# Reading a minibinder interface on a zinc ribbon protein

A glutamine on one strand of the target meets the binder in several ways at once: it hydrogen-bonds to the binder's backbone and to an arginine, and it rests against nonpolar side chains. It belongs to a zinc ribbon domain-containing protein from Actinomycetes, paired here with a helical minibinder of 65 residues.

Target sequence: MRSARVHVHGTSLPVLPLERRYRYVGPAELREQVRPDGLGRPISSRDDLATWLAEQDEPEREEPFTFVVDTTATLRLAPRRSEHIACAGGDPVLGAGEITFARSHDGWRVSEISNQSTGYCPDVTSWTAVQAALDNAGLDHPGSFTRPIVFRRCLHCRQLNIVKDDHFVCAMCEEPLPAVWNADPPDEPEH

Starting binder: MSKRERMYIEMVLIAQEMLHSGEIDSEEYKRAMLAIRLMRAGKVNDEQARFIGGDIMVEVYRRAQ

A model of the two together, with the target as the first chain:
């Protein structure tokens, strides 16, 4: 994480760590299929969430919805199994994953939340941006990802990996994986 | 990167996601990974890969689309 940045003109915010923008790394075909009607619903309040959940088929508690945090730091929600790229309108994100809600005495709270998005492969440190978006919406949450996922790109064969049980070994070529998040899109264009 | 190479990258990541979530066990994962490695090496076609990797390959292909 780089040095903190503060935008003070018209946006009086606390000093926050530099937020990483995650670019799409999934299949190009899905990006090409993005439509405006697939854009995630912005959620800026508890009332926004309650309204949106009432519009959904009653979800099972164990089946999460799709979320992103867009580049304006706004939480966006989409129905279960939606593509993250569609939820984000084709744009980079500050965070992406899956989110489950539970009823509480005063509305809805976040019961489970992950950075599980193979389309964006966000680092576990994206929690900073995700937390800010949840807090701005007034949503109670666990304080961290309940299902953190560690993404790494192999430097040898370029395969994206999910690291399980701290086993930093590429599933394709068995070379060591980097200790630091590196799941950016490749720099090399297609030839 | 070619469209085919991007597809293989996505298929591996999906298989790993399924293992992480418990949707498949380690034996199912190993079979899928073998099939994907053989496809990436150009040694099998899609039908042969499905035979080697098992029924899970249908879902892996679907999610990688």
């Amino acid at each position: 994480m780089r040095s903190a940045r503060v935008h003070v003109h018209g946006t009086s915010l606390p000093v926050l760590p530099l937020e990483r923008r995650y670019r799409y790394v999934g299949p190009a075909e899905l990006r090409e299929q993005v439509r405006p009607d697939g854009l995630g619903r912005p959620i800026s309040s508890r009332d926004d969430l309650a309204t949106w959940l009432a519009e959904q088929d009653e979800p099972e508690r164990e089946e999460p919805f799709t979320f992103v945090v867009d580049t304006t730091a706004t939480l966006r929600l989409a129905p279960r199994r939606s593509e993250h790229i569609a939820c984000a309108g084709g744009d980079p994100v500050l965070g992406a994953g899956e989110i489950t809600f539970a009823r509480s005495h005063d509305g809805w709270r976040v019961s489970e939340i992950s950075n599980q998005s193979t389309g964006y492969c966000p680092d576990v440190t994206s929690w900073t941006a995700v937390q800010a978006a949840l807090d701005n919406a007034g949503l109670d949450h666990p304080g961290s990802f309940t299902r953190p996922i560690v993404f790494r790109r192999c430097l040898h064969c370029r395969q994206l990996n999910i690291v399980k049980d701290d086993h930093f070994v590429c599933a394709m070529c068995e070379e060591p994986l980097p200790a630091v998040w590196n799941a950016d899109p490749p720099d090399e264009p297609e030839h | 990167m070619s469209k085919r190479e991007r597809m293989y990258i996505e298929m591996v990541l999906i298989a790993q996601e399924m293992l992480h979530s418990g949707e498949i066990d380690s034996e199912e994962y190993k079979r899928a990974m073998l099939a994907i490695r053989l496809m990436r090496a150009g040694k099998v076609n899609d039908e042969q890969a499905r035979f080697i990797g098992g029924d899970i390959m249908v879902e892996v292909y679907r999610r990688a689309q």

That glutamine is the target's Q159. Every substitution below is in the binder, and every residue numbered above 100 is the target's. Each step modifies the parent, meaning the best design so far, and is compared with it. All structures, and all gains, losses and ties, are computational estimates rather than measurements.

## Step 1: V12Y/R37Q

V12, on the binder's first helix, lies against Q159, while R37, on the second, leans on M172. With both replaced, predicted affinity falls, and the parent stays.

The variant cannot be placed reliably, so its contacts are unknown. Tyrosine may be too bulky beside Q159, or glutamine may lack arginine's reach.

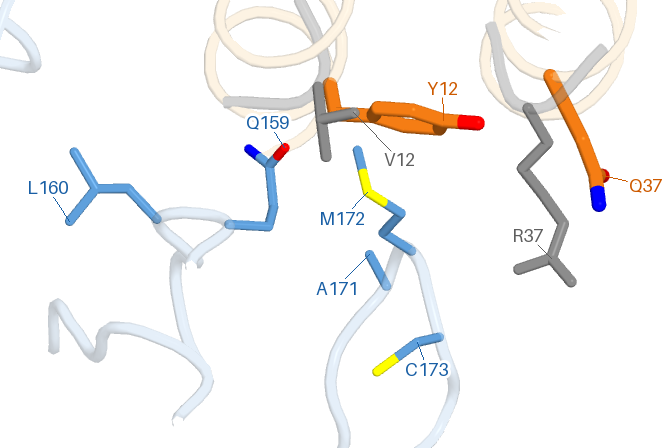
V12Y/R37Q near Q159 and M172, with old side chains in gray, new ones in orange and target residues in blue. The close-ups each come from a single predicted structure, whose polar contacts are dashed; the description keeps to bonds found in a majority of the models.

## Step 2: L13I/Q16Y

In helix 1, L13 nestles among T118, L160, N161 and I162. One turn along, Q16 hydrogen-bonds to N161 and the backbone of I162. The calculation strongly disfavors this pair.

No dependable binding geometry emerges. Tyrosine cannot reproduce the donor and acceptor arrangement of glutamine's amide, and isoleucine branches closer to the backbone than leucine, so either could spoil the fit.

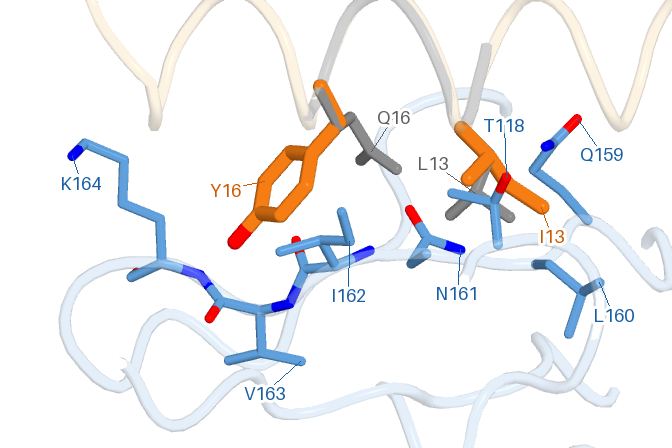
L13I/Q16Y laid onto the parent's pose, with target residues T118, L160, N161 and I162.

## Step 3: V12T/E59M

Threonine puts a hydroxyl where V12 meets Q159, and methionine replaces E59, a helix 4 residue with no lasting target contact. Together they are predicted to diminish binding.

The modelled complex is uncertain. Position 12 is the likelier cause, since threonine keeps valine's shape but is more polar, though an effect of E59M on the binder's fold cannot be excluded.

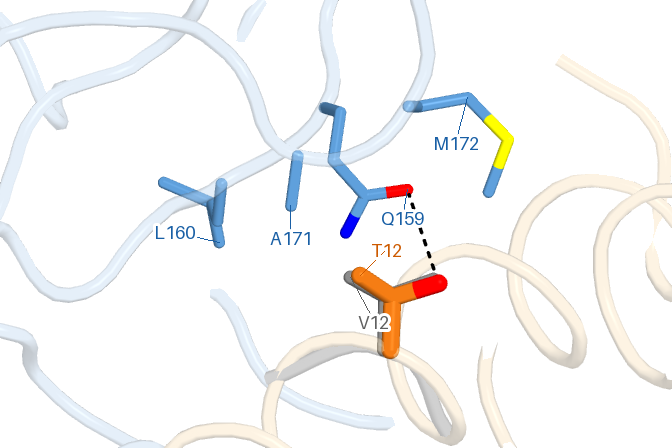
V12T beside target residues Q159, L160, A171 and M172.

## Step 4: K3H/Q16I

K3, early in helix 1, only grazes the target's E29, whereas Q16 is hydrogen-bonded to N161 and I162. Predicted affinity falls with these substitutions.

There is no trustworthy pose to inspect. Still, an isoleucine side chain cannot form hydrogen bonds, and covering polar strand atoms without giving them a partner would plausibly carry a cost.

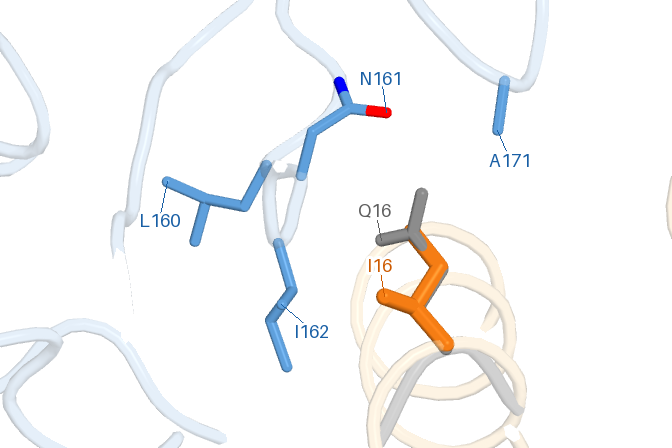
Q16I overlaid on the parent's pose, near target residues L160, N161 and I162.

## Step 5: L13P/R40K

Proline takes the place of L13 between T118 and the target strand. Lysine replaces R40 of helix 2, which hydrogen-bonds to Q159 and touches M172. The variant is disfavored by the calculation.

Its position on the target is unresolved. Proline lacks the backbone NH that a helix relies on and may distort helix 1, while lysine keeps arginine's charge but offers a smaller hydrogen-bonding head.

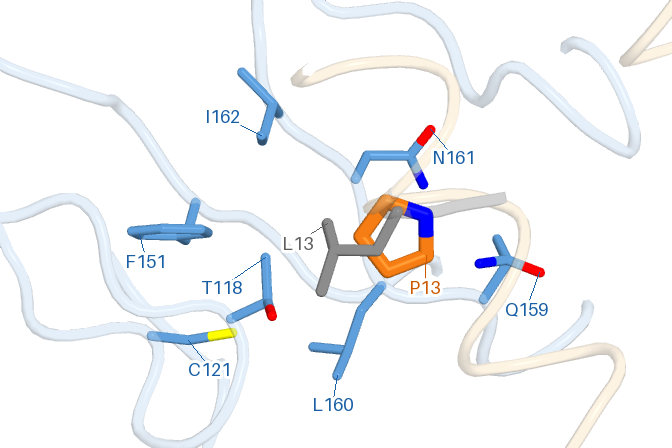
L13P among target residues T118, L160, N161 and I162.

## Step 6: R40Q/Q65M

R40, the partner of Q159 and M172, now becomes glutamine. The binder's last residue, Q65, which just brushes the target's L30, becomes methionine. The result is a fall in predicted affinity.

Again the binding mode is unclear. Because Q65 is so peripheral, losing length or charge at position 40 is the simpler explanation.

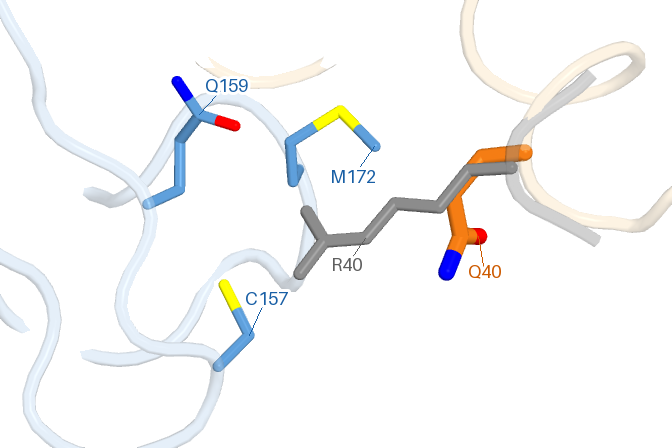
R40Q with target residues C157, Q159 and M172.

## Step 7: V12I/E17P

Both positions lie in helix 1, where V12 touches Q159 and E17 hydrogen-bonds to Q116. Predicted affinity falls sharply, leaving the starting design as the parent.

The calculation settles on no convincing arrangement. A proline right after Q16 could bend the helix where it grips the strand, although the extra carbon at position 12 may also contribute.

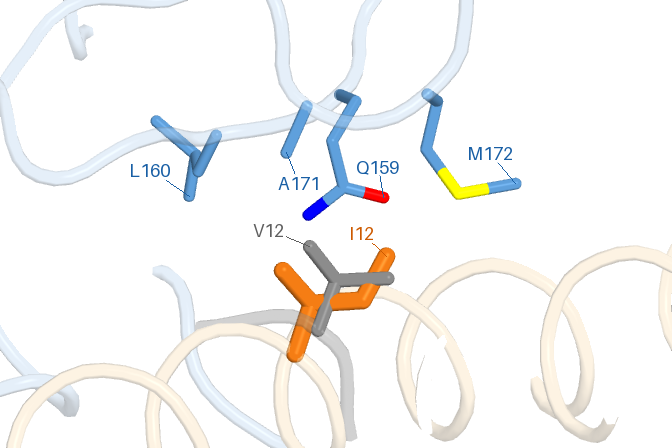
V12I next to target residues Q159, L160 and M172.

## Step 8: I9R/L19Y

I9 rests on Q159 and L160, and its backbone hydrogen-bonds to Q159. Near the end of the same helix, L19 lies against K164. This pair is predicted to boost binding greatly, and it becomes the new parent.

R9 keeps the backbone bond, lies along R158 and Q159, hydrogen-bonds to the backbone of C157 and forms a salt bridge with E190. Y19 stays on K164. Elsewhere, the binder's H20 gains contact with I162, and R40 loses its hydrogen bond to Q159.

Arginine's new polar contacts probably outweigh its closeness to the positive R153, and tyrosine may give the K164 side chain a broader surface. The credit cannot be divided between them.

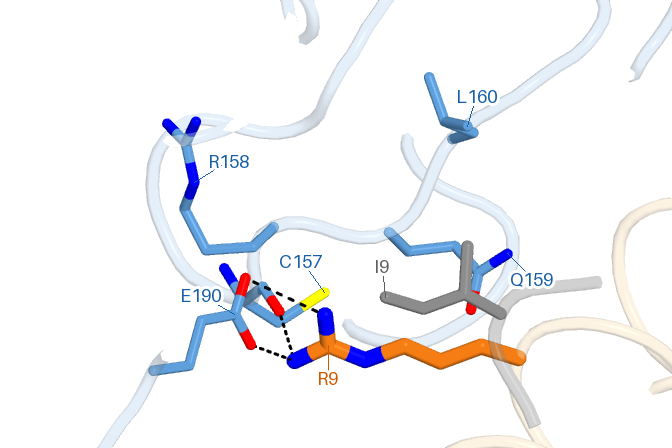
I9R with target residues C157, R158, Q159 and E190.

## Step 9: L13R/Y19L

Arginine replaces L13 in its niche by T118, L160 and I162, and Y19, on K164, returns to leucine. The calculation heavily disfavors the combination.

No reliable complex is obtained. Pushing a long, charged side chain into a partly nonpolar niche is probably costly, and removing the tyrosine may add to that.

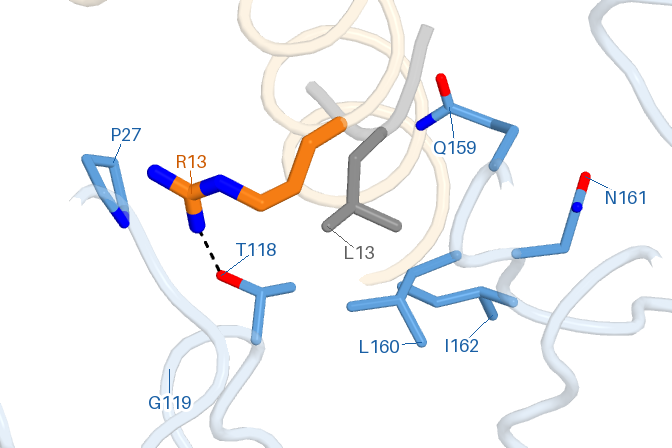
L13R amid target residues T118, L160, N161 and I162.

## Step 10: E17I/H20L

Late in helix 1, E17 hydrogen-bonds to Q116 and touches I162, while H20 contacts I149 and I162. With both made nonpolar, predicted affinity is essentially unchanged, and the parent is kept.

I17 sits against Q116 and I162, and L20 against I149 and K164. Hydrogen bonds also appear from the binder's E10 to T118 and from R40 to Q159. These gains may offset the lost bond to Q116.

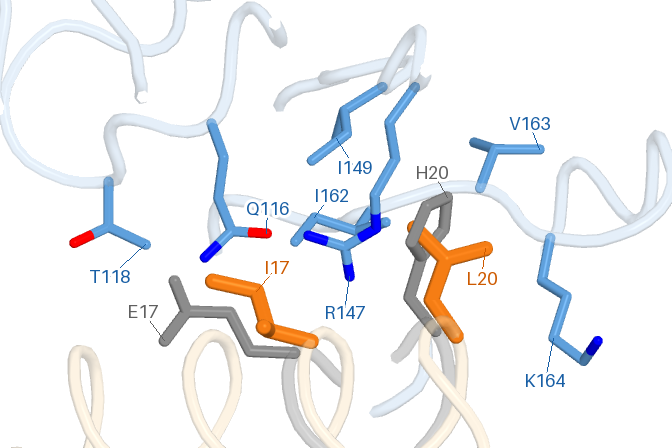
E17I/H20L facing target residues Q116, I149, I162 and K164.

## Step 11: R9E/L13E

Glutamate replaces both R9, which reaches C157 and E190, and L13, which fills the space beside L160 and I162. Predicted affinity falls steeply.

The pose is too uncertain to read, but chemistry suggests a problem at each site. E9 would bring a like charge toward E190, and E13 would have to shed water to occupy leucine's place.

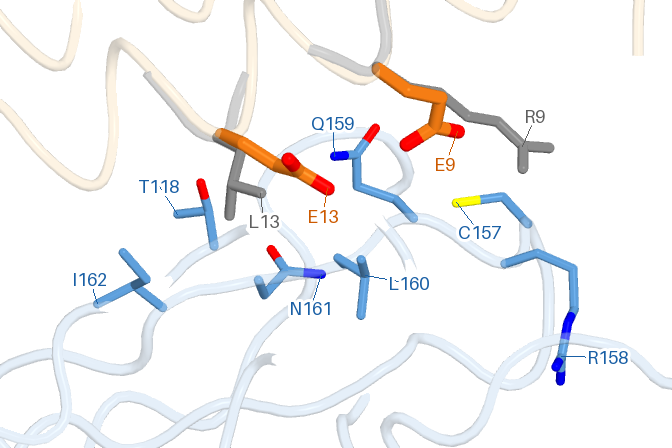
R9E/L13E superimposed on the parent's pose, with target residues T118, C157, Q159, L160 and I162.

## Step 12: Y19L/I36E

Y19 lies on K164, and I36, in helix 2, makes only glancing contact with M172. Substituting both is predicted to diminish binding substantially.

L19 still meets K164, and E36 still skims M172. R9 trades contact with R158 for M172, R37 leaves M172, and H20 gains a hydrogen bond to the backbone of P148. These modest shifts do not explain so large a loss. The missing aromatic ring or the new charge near M172 could be responsible.

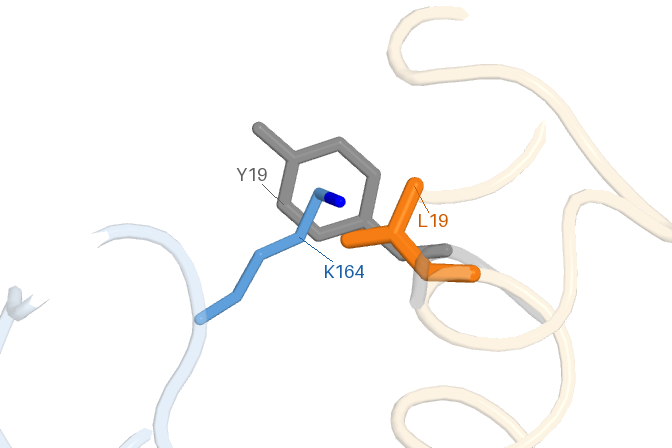
Y19L beside the target's K164.

## Step 13: R9E/R37E

This step reverses the charge of R9, the partner of C157, R158, Q159 and E190. It does the same to R37, which in this parent touches M172 and hydrogen-bonds to the backbone of A171. The variant is strongly disfavored by the calculation.

E9 retains only the backbone bond to Q159, and E37 has no persistent contact. Glutamate is shorter than arginine and cannot donate hydrogen bonds to backbone carbonyls, which likely accounts for the lost contacts.

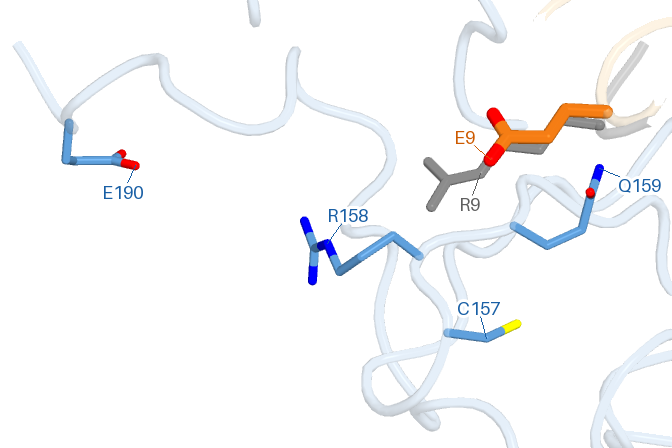
R9E near target residues C157, R158, Q159 and E190.

## Step 14: R9Q/E17N

Neutral amides replace R9, with its links to C157 and E190, and E17, with its bond to Q116. Here predicted affinity falls.

N17 preserves the Q116 hydrogen bond and touches T118 and I162. Q9 holds on to Q159 but lacks the contacts with C157, R158 and E190. That pattern points to position 9, where polarity alone seems a poor substitute for arginine's reach and charge.

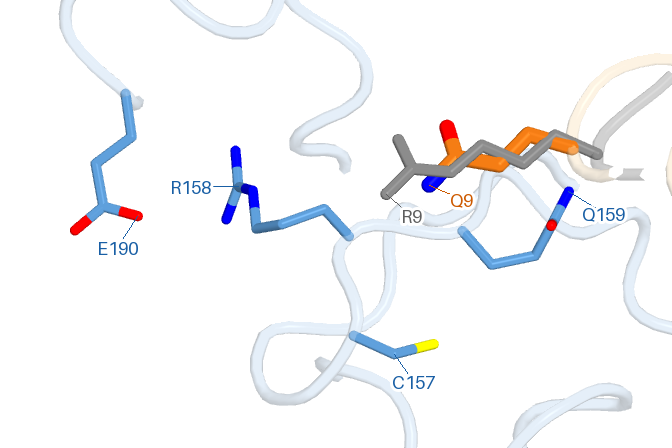
R9Q alongside target residues C157, R158, Q159 and E190.

## Step 15: R6L/L13S

R6, in helix 1, has no stable partner on the target, while L13 is enclosed by T118 and the strand from L160 to I162. A large fall in predicted affinity follows their replacement.

The binder has no well-defined placement. Serine is small and polar and would probably leave the niche unfilled, though R6L may have an indirect cost too.

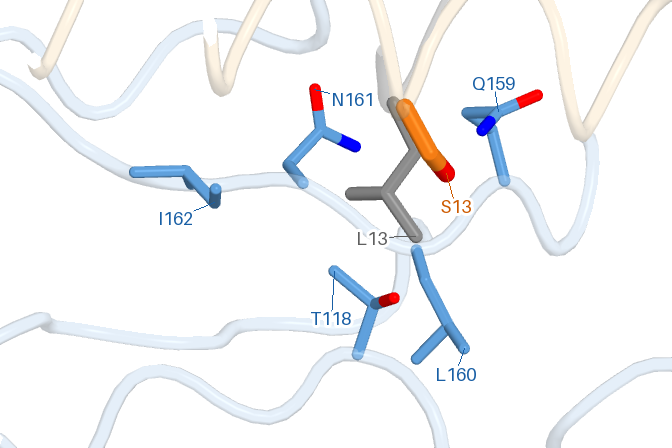
L13S with target residues T118, L160, N161 and I162.

## Step 16: R9Y/L13Y

Tyrosine goes in for both R9, alongside R158 and Q159, and L13, beside T118 and L160. The pair is predicted to diminish binding severely.

Without a credible pose, the reasons are tentative. The rigid ring may be too large at position 13, and at position 9 it cannot supply arginine's charge.

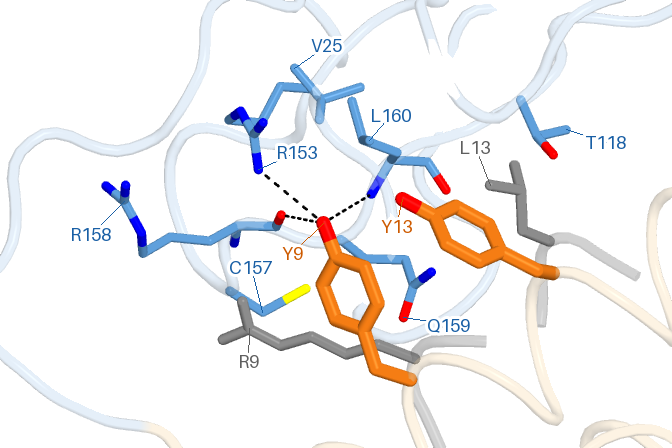
R9Y/L13Y among target residues T118, R153, C157, Q159 and L160.

## Step 17: S21A/M33I

S21, at the end of helix 1, makes no consistent target contact, and M33, in helix 2, rests on A171. The calculation favors this variant, which becomes the parent.

A21 lightly brushes R147, and I33 stays on A171. H20 gains a hydrogen bond to the backbone of P148, while R37 moves its hydrogen bond from the backbone of A171 to that of M172 and reaches E174. The benefit may be indirect: alanine could steady the helix near H20, and isoleucine could adjust how helix 2 sits.

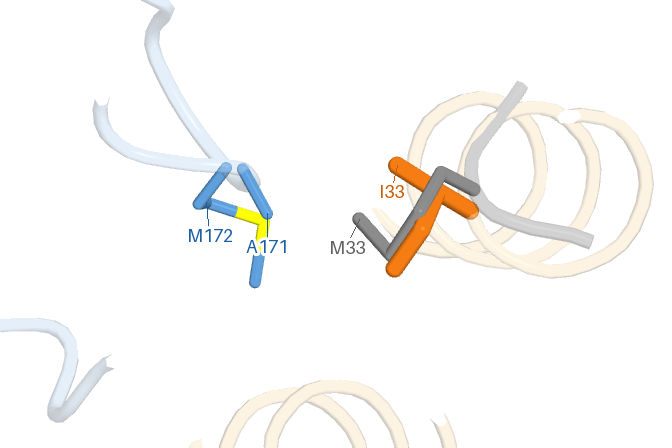
M33I next to target residues A171 and M172.

## The best design and what the target wants

The step 17 variant is the best overall. It carries I9R/L19Y/S21A/M33I, its interface is modelled with confidence, and its predicted affinity is far above that of the start.

Final binder: MSKRERMYREMVLIAQEMYHAGEIDSEEYKRAILAIRLMRAGKVNDEQARFIGGDIMVEVYRRAQ

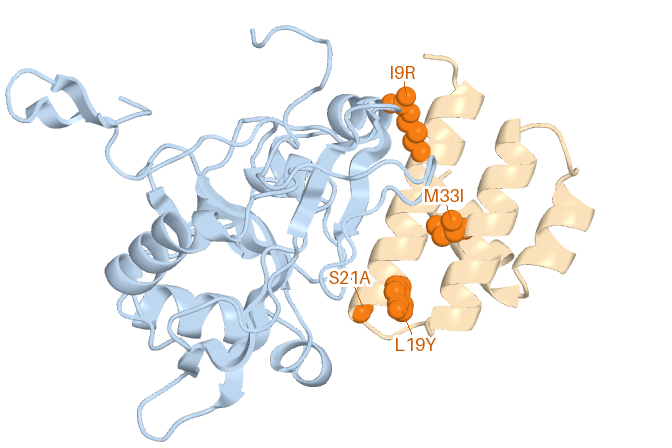
The whole final complex, with the target in pale blue, the binder in pale orange and the side chains that differ from the start as orange spheres.

The predictions favor a helix laid along the target strand from R158 to I162, with binder positions 9, 13 and 16 carrying the interface. Since substitutions always come in pairs here, each preference is an inference. Position 9 does best with arginine, which reaches the backbone of C157; its salt bridge to E190 is absent from the final model and may be dispensable. Position 13 suits leucine, as every variant replacing it is disfavored. Position 16 suits glutamine, whose amide bonds to N161 and the backbone of I162.

Around that core, the calculation favors a small, nonpolar valine at 12 and designs with tyrosine at 19 against K164. Positions 17 and 20 accept either their polar residues or a nonpolar pair, and alanine at 21 is favored together with isoleucine at 33. On helix 2, the preferred designs keep arginines at 37 and 40 against M172, with R37 forming a salt bridge to E174 in the final model.

The predictions argue against proline in helix 1, against charge or a change of shape at 13, and against giving up the amide at 16. Variants with glutamate at 9, 36 or 37 are all strongly disfavored by the calculation.